# Reading the interface between a minibinder and Symbiodinium EO protein

A tyrosine on one of the target's strands lay at the heart of this site, offering its ring to the binder's side chains and its backbone to hydrogen bonds. The target was EO protein from Symbiodinium, possibly a single domain of it, and its partner was a 71-residue minibinder. Every structure and outcome here reflects a model's prediction, not a laboratory measurement.

Target sequence: MGAARVITTCSETHASFVRKLGADQVIDYHKQNYYDVLPPKSVDVVYDCVGLDGTGDHAFGIIKTHGSFVTLLQGAKASISTRVSRPDVRQYAPTCTWPS

Starting binder: PSLLAAPGSIPEVIAALDRLIDAAEPFVSPGPQTLLIDPYDYDELPPDERAARPADFERLFERIREMRARQ

Backbone model:
């Protein structure tokens, strides 16, 4: 049985907390960008809880063939050019009328 | 962009993420790796929201583990 692996970005201060929750790898966003650390097409799903503009363009690079990008905010969506280059990646984001 | 419904409360963020996880479930690859871009360390959050964040992330990680265990 292949083990599920969870990679989380957070500060070093909270790394032990997220590892305790089940994170197998922690990337300190103050020191490294996850898209510099992780190999291309190495991750099945990205869950973006932050929603920073431009996140999708970076995330699409590390997402596996037919993987998924899930984000809470429209601004984090990958650009048109990125989506054209990776039509296999599914993107999930709230609509313009997100209820919360 | 001030109207992006930026997370004003972490429970709303978790509920929205929970809905997005549910919507993506049929299309989530059964592969072994997931990246969670975690807002837990956003020091700009109000103190009461920072205090609640650990429990919110416990619920989120539990939900992710449940989805993966179904594979």

That tyrosine was Y47. Binder residues 33–37 formed a strand that paired with target R5–T9 on one side and D44–C49 on the other. The binder's second helix rested against target Y47, L72 and Y92, and its third against F17 and L21. Each mutant was built from and compared with the reference, the best design up to that point.

## L35→Q

Binder L35 sat in the middle of the strand, among target I7, Y34, L38 and V46. The substitution was predicted to be harmful and was dropped. The model could no longer place the binder reliably, probably because a polar amide is costly to bury among such hydrophobic neighbours.

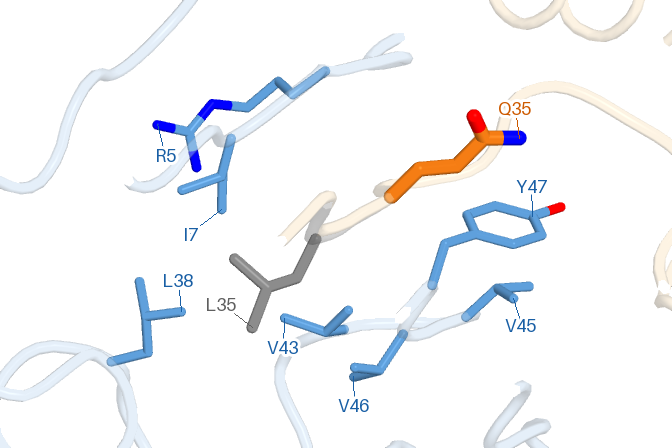
L35→Q near target I7, L38 and V46, with the old side chain gray, the new one orange and target residues blue. Here and below, any dashes link polar atoms that lie close in one sampled model; the text counts only contacts that most of the models share.

## L4→Y and L60→T

Binder L4, in the first helix, grazed target L73 and Q74, while L60, in the third, grazed target C49. This mutant underperformed in silico and was discarded. No dependable pose emerged. Such marginal contacts explain little, though either leucine may have supported the binder's own fold.

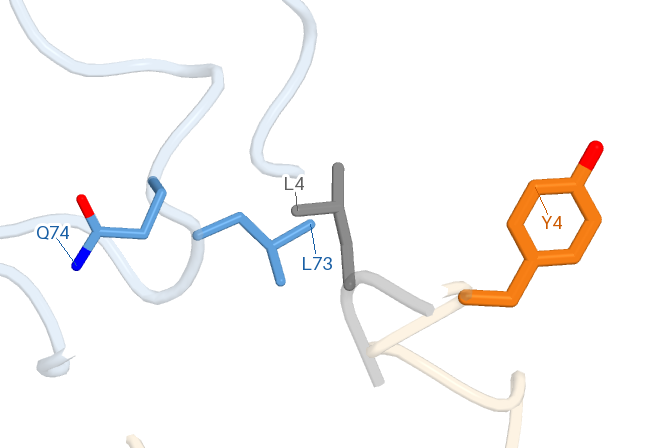
L4→Y, overlaid on the reference pose, beside target L73 and Q74.

## P39→Q and P54→I

Binder P39, in the loop after the strand, touched target V50, and P54, in the third helix, touched target F17. The pair was predicted to be harmless, but the reference stayed. Binder Q39 made a backbone hydrogen bond to target T9. The pose also shifted, with binder Q33 exchanging its bonds to target D44 for bonds to A3 and R5, so gains and losses may have cancelled.

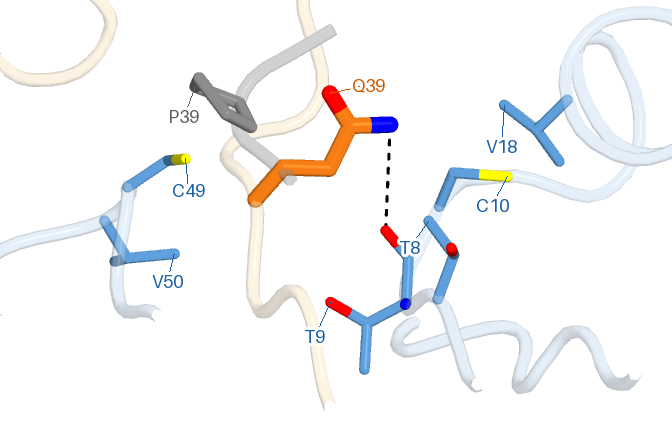
P39→Q near target T9, C49 and V50.

## F27→I and Q33→H

In the second helix, binder F27 lay against target R90 and Y92. Binder Q33 touched target R5 and bonded through its backbone to D44. The modelled interface held level, and neither substitution was kept. Binder I27 reached the same neighbours, suggesting that an aromatic ring was dispensable, while H33 retained part of the backbone bonding to target D44.

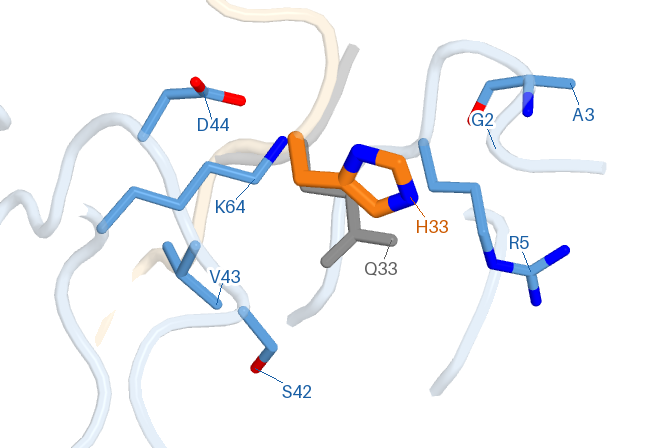
Q33→H near target R5, V43 and D44.

## I37→L

At the strand's end, binder I37 nestled against target Y34 and V46 and paired with the backbone of Y47 and C49. By the model, the mutant was about as likely to bind as the reference, which remained. Leucine preserved those contacts and added target D48, while binder L36 lost target C49. Either aliphatic shape apparently fitted.

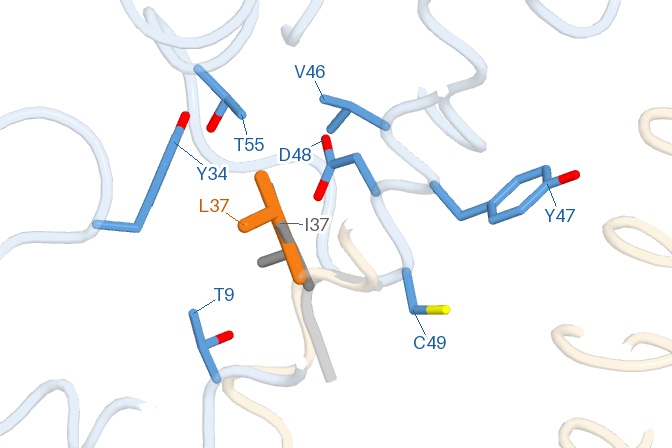
I37→L among target Y34, V46 and D48.

## S29→D

Binder S29, in the loop before the strand, only brushed target D44. The mutant performed comparably in silico and was not adopted. Its pose was uncertain, however, so the tie says little about whether an acidic side chain could sit comfortably beside the target's aspartate.

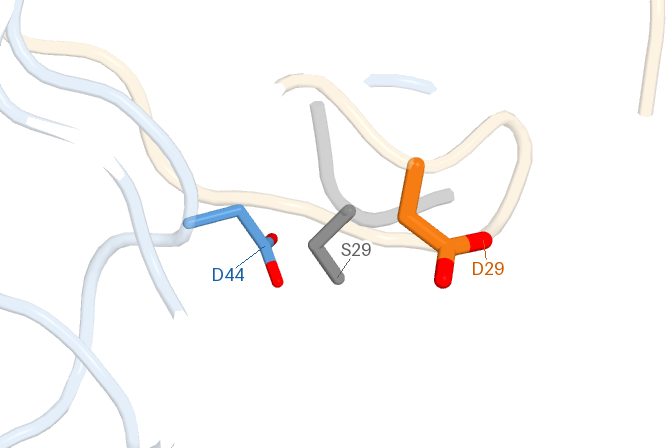
S29→D, overlaid on the reference pose, beside target D44.

## P39→N and F57→E

Binder P39 contacted target V50, and F57, in the third helix, leaned on target F17. The modelled interface improved, making this mutant the reference.

Binder N39 hydrogen-bonded to target T9 and touched Y29. Binder E57 hydrogen-bonded to target H14 while staying against F17, and binder Y40 gained target C49 and V50. Supplying partners for a hydroxyl and an imidazole plausibly helped, although neither substitution was tested alone.

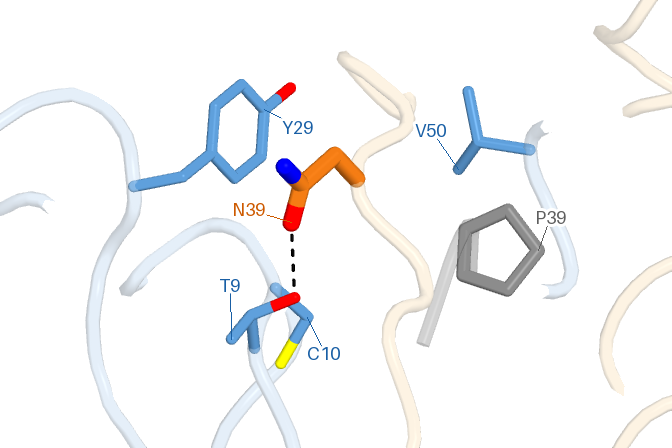
P39→N near target T9, Y29 and V50, with the earlier binder overlaid on the new pose.

## T34→V and D41→I

Binder T34 paired with the backbone of target R5 and I7 and touched V45 and Y47. In the loop beyond the strand, the backbone of binder D41 bonded to target Y29. The model judged this mutant less likely to bind, and it was set aside without a trustworthy pose. Valine closely matches threonine's shape, so the hydrophobic loop substitution may have been the larger disturbance.

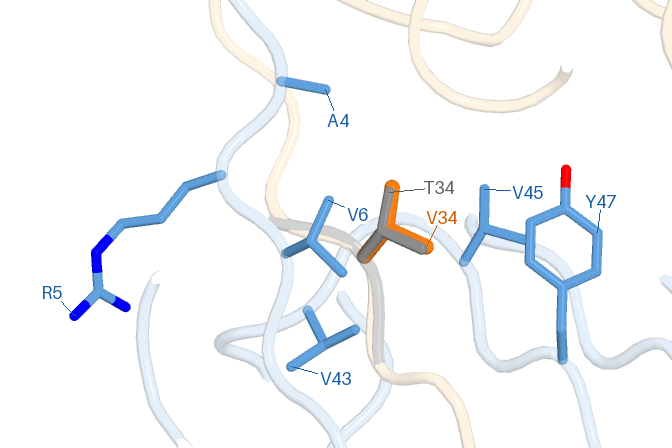
T34→V near target V6, V45 and Y47.

## F27→Y and E58→W

Binder F27 now touched target R90, and E58, in the third helix, touched target L21. Together the substitutions were predicted to be harmful, leaving the reference unchanged. The binder's placement became unclear. Extra bulk could have crowded either helix, but there were no reliable contacts to confirm that.

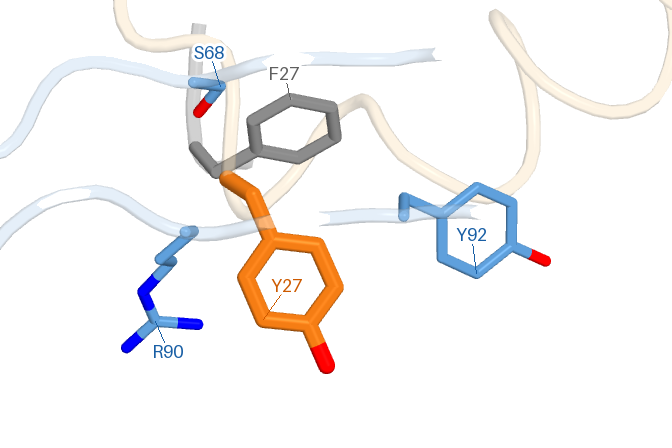
F27→Y beside target S68, R90 and Y92.

## D56→V

Binder D56, in the third helix, had no consistent contact with the target. This mutant outperformed the reference by a wide margin in silico and replaced it.

Valine had no steady target partner either, but binder L20 gained target A93 and binder F61 gained target V18. The effect therefore seemed indirect. Removing a charge from a partly buried spot might have settled the helices, though the contacts alone do not explain so large a gain.

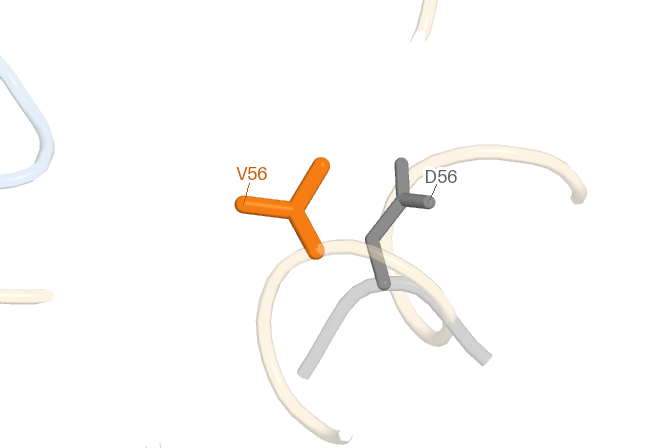
D56→V, with no target residue near enough to be drawn.

## Q33→D and D38→N

Binder Q33 hydrogen-bonded to target A3, D44 and V45, and the backbone of binder D38 bonded to target T9. The predicted effect was neutral, so neither substitution was carried forward. Binder N38 kept the same bonds. Binder D33 formed a salt bridge with target K64 but also approached the like-charged D44, and the attraction and repulsion may have offset each other.

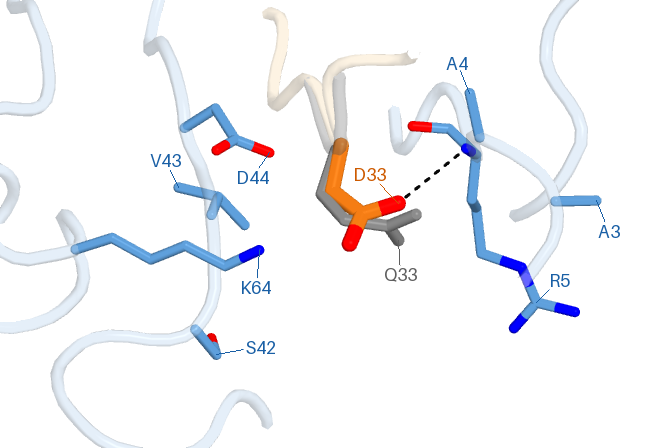
Q33→D near target R5, D44 and K64.

## T34→I and L36→V

These binder residues shared one face of the strand, with T34 against target V45 and Y47, and L36 against target T8 and Y47. The pair was predicted to be helpful and entered the reference.

Both positions kept their backbone pairing. Binder I34 additionally reached target V6, while the smaller V36 kept target T8 but gave up Y47. Beta-branched hydrophobic residues suit buried strands, which may explain the joint benefit. The result also suggested that losing the threonine hydroxyl had not, by itself, caused the earlier setback with T34→V and D41→I.

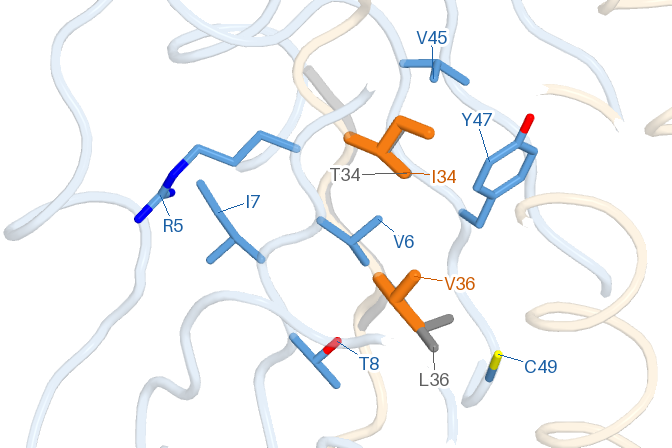
T34→I and L36→V among target V6, T8, V45 and Y47.

## P7→Y

Binder P7, in the first helix, made no lasting contact with the target. By the model, the mutant was more likely to bind, and it became the reference. Binder Y7 lay against target L72 and hydrogen-bonded to its backbone, while binder P1 gained target G51, L52 and L73. The long aromatic side chain probably helped anchor this end of the binder, and removing proline may also have eased the helix.

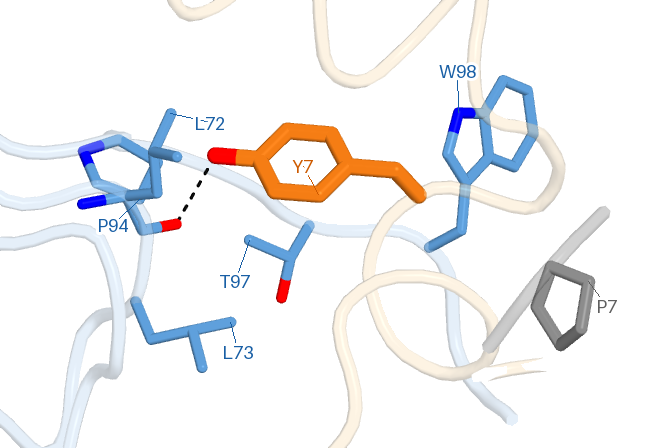
P7→Y near target L72, L73 and W98, with the earlier binder overlaid on the new pose.

## S29→P, P54→I and R68→L

Binder S29 and P54 lightly touched target D44 and F17, respectively. Late in the third helix, binder R68 bonded to the backbone of target A4 and G22 and formed a salt bridge with D24. The modelled interface improved, and all three substitutions were kept.

Binder P29 settled against target D44, I54 remained peripheral, and L68 touched target A4 without arginine's polar bonds. Elsewhere, binder R53 gained a hydrogen bond to target V50. Proline may have stiffened the loop leading into the strand, but the credit could not be divided.

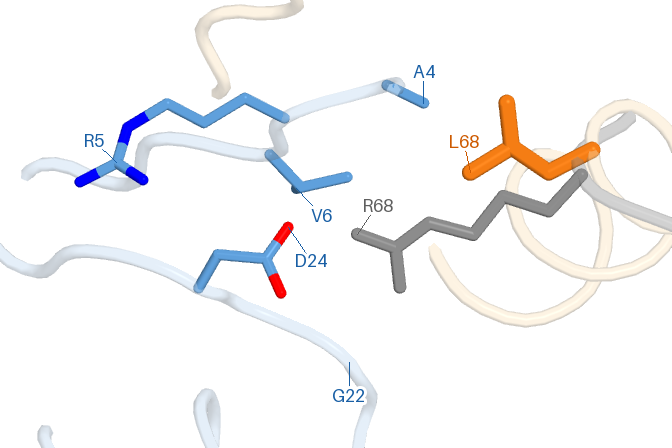
R68→L near target A4, G22 and D24.

## A23→Y and M67→F

Binder A23, in the second helix, met target Y92, while M67, in the third, skimmed target Y47. In silico the mutant merely matched the reference and was not kept. Binder Y23 still met target Y92, and F67 found no steady partner, so the added rings apparently contributed little useful packing.

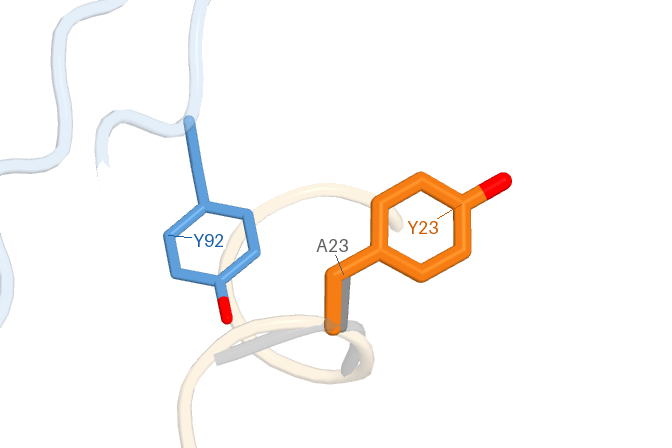
A23→Y beside target Y92.

## G31→Q and E58→F

Binder loop residue G31 lay at the fringe of target G2, A3 and A4, and binder E58 contacted target F17 and L21. The substitutions were predicted to be harmless, and the reference stood. Binder Q31 bonded to the backbone of target G2, but F58 kept only target L21, and binder D41 lost hydrogen bonds to target Y29 and H30. This looked like an even trade.

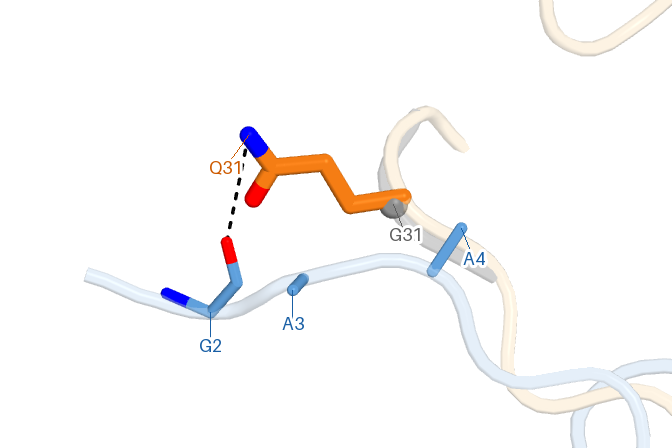
G31→Q beside target G2, A3 and A4.

## V13→F and Q33→M

Binder V13, in the second helix, scarcely reached target L72. Binder Q33 touched target V43 and bonded through its side chain to the backbone of A3. The modelled interface deteriorated, and the mutant was rejected.

Binder F13 pressed against target L72, while binder L3 and V56, which by then touched that leucine, lost it. Binder M33 gained target R5 and I7 but lacked the bond to A3. Since other replacements at position 33 had been tolerated, crowding by phenylalanine was a plausible, unproven cause.

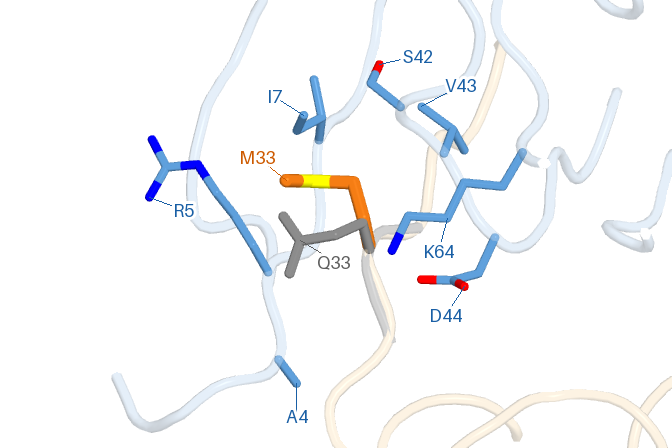
Q33→M near target R5, I7 and V43.

## The resulting design

The best design was the reference established by S29→P, P54→I and R68→L, which also carried P7→Y, T34→I, L36→V, P39→N, D56→V and F57→E. It far outperformed the start in silico, and its interface was predicted with confidence.

Final binder: PSLLAAYGSIPEVIAALDRLIDAAEPFVPPGPQILVIDNYDYDELPPDERAARIAVEERLFERIREMLARQ

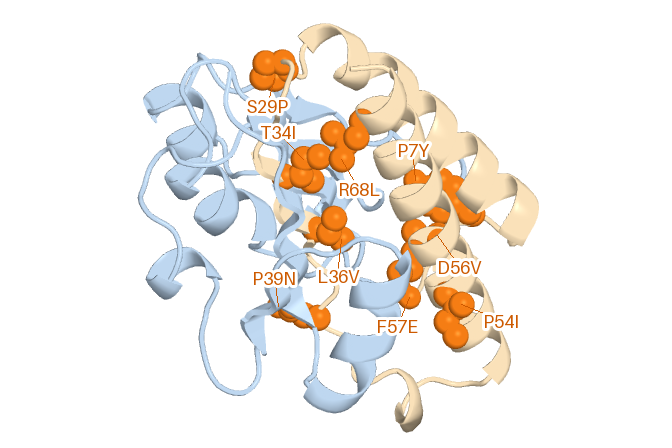
The whole final complex, with the target pale blue, the binder pale orange and side chains that differ from the start as orange spheres.

## What this target wants from a binder

The predictions favored a central binder strand, paired through its backbone on both edges and hydrophobic at positions 34–37. Binder I34 met target Y47, L35 occupied a nonpolar pocket, and position 37 accepted isoleucine or leucine. Position 33, held largely by backbone bonds, was more permissive.

Around the strand, the model favored binder Y7, L17 and L20 against target L72, and binder F61 against target V18 and L21. It preferred the polar binder pair N39 and E57 facing target T9 and H14, and strongly preferred valine to aspartate at binder position 56.

The predictions argued against a polar residue at binder position 35. Less certainly, because the substitutions came in pairs, they discouraged replacing binder leucines 4 and 60, making position 41 hydrophobic, combining Y27 with W58, or adding a bulky ring at position 13, where other binder residues already surrounded target L72.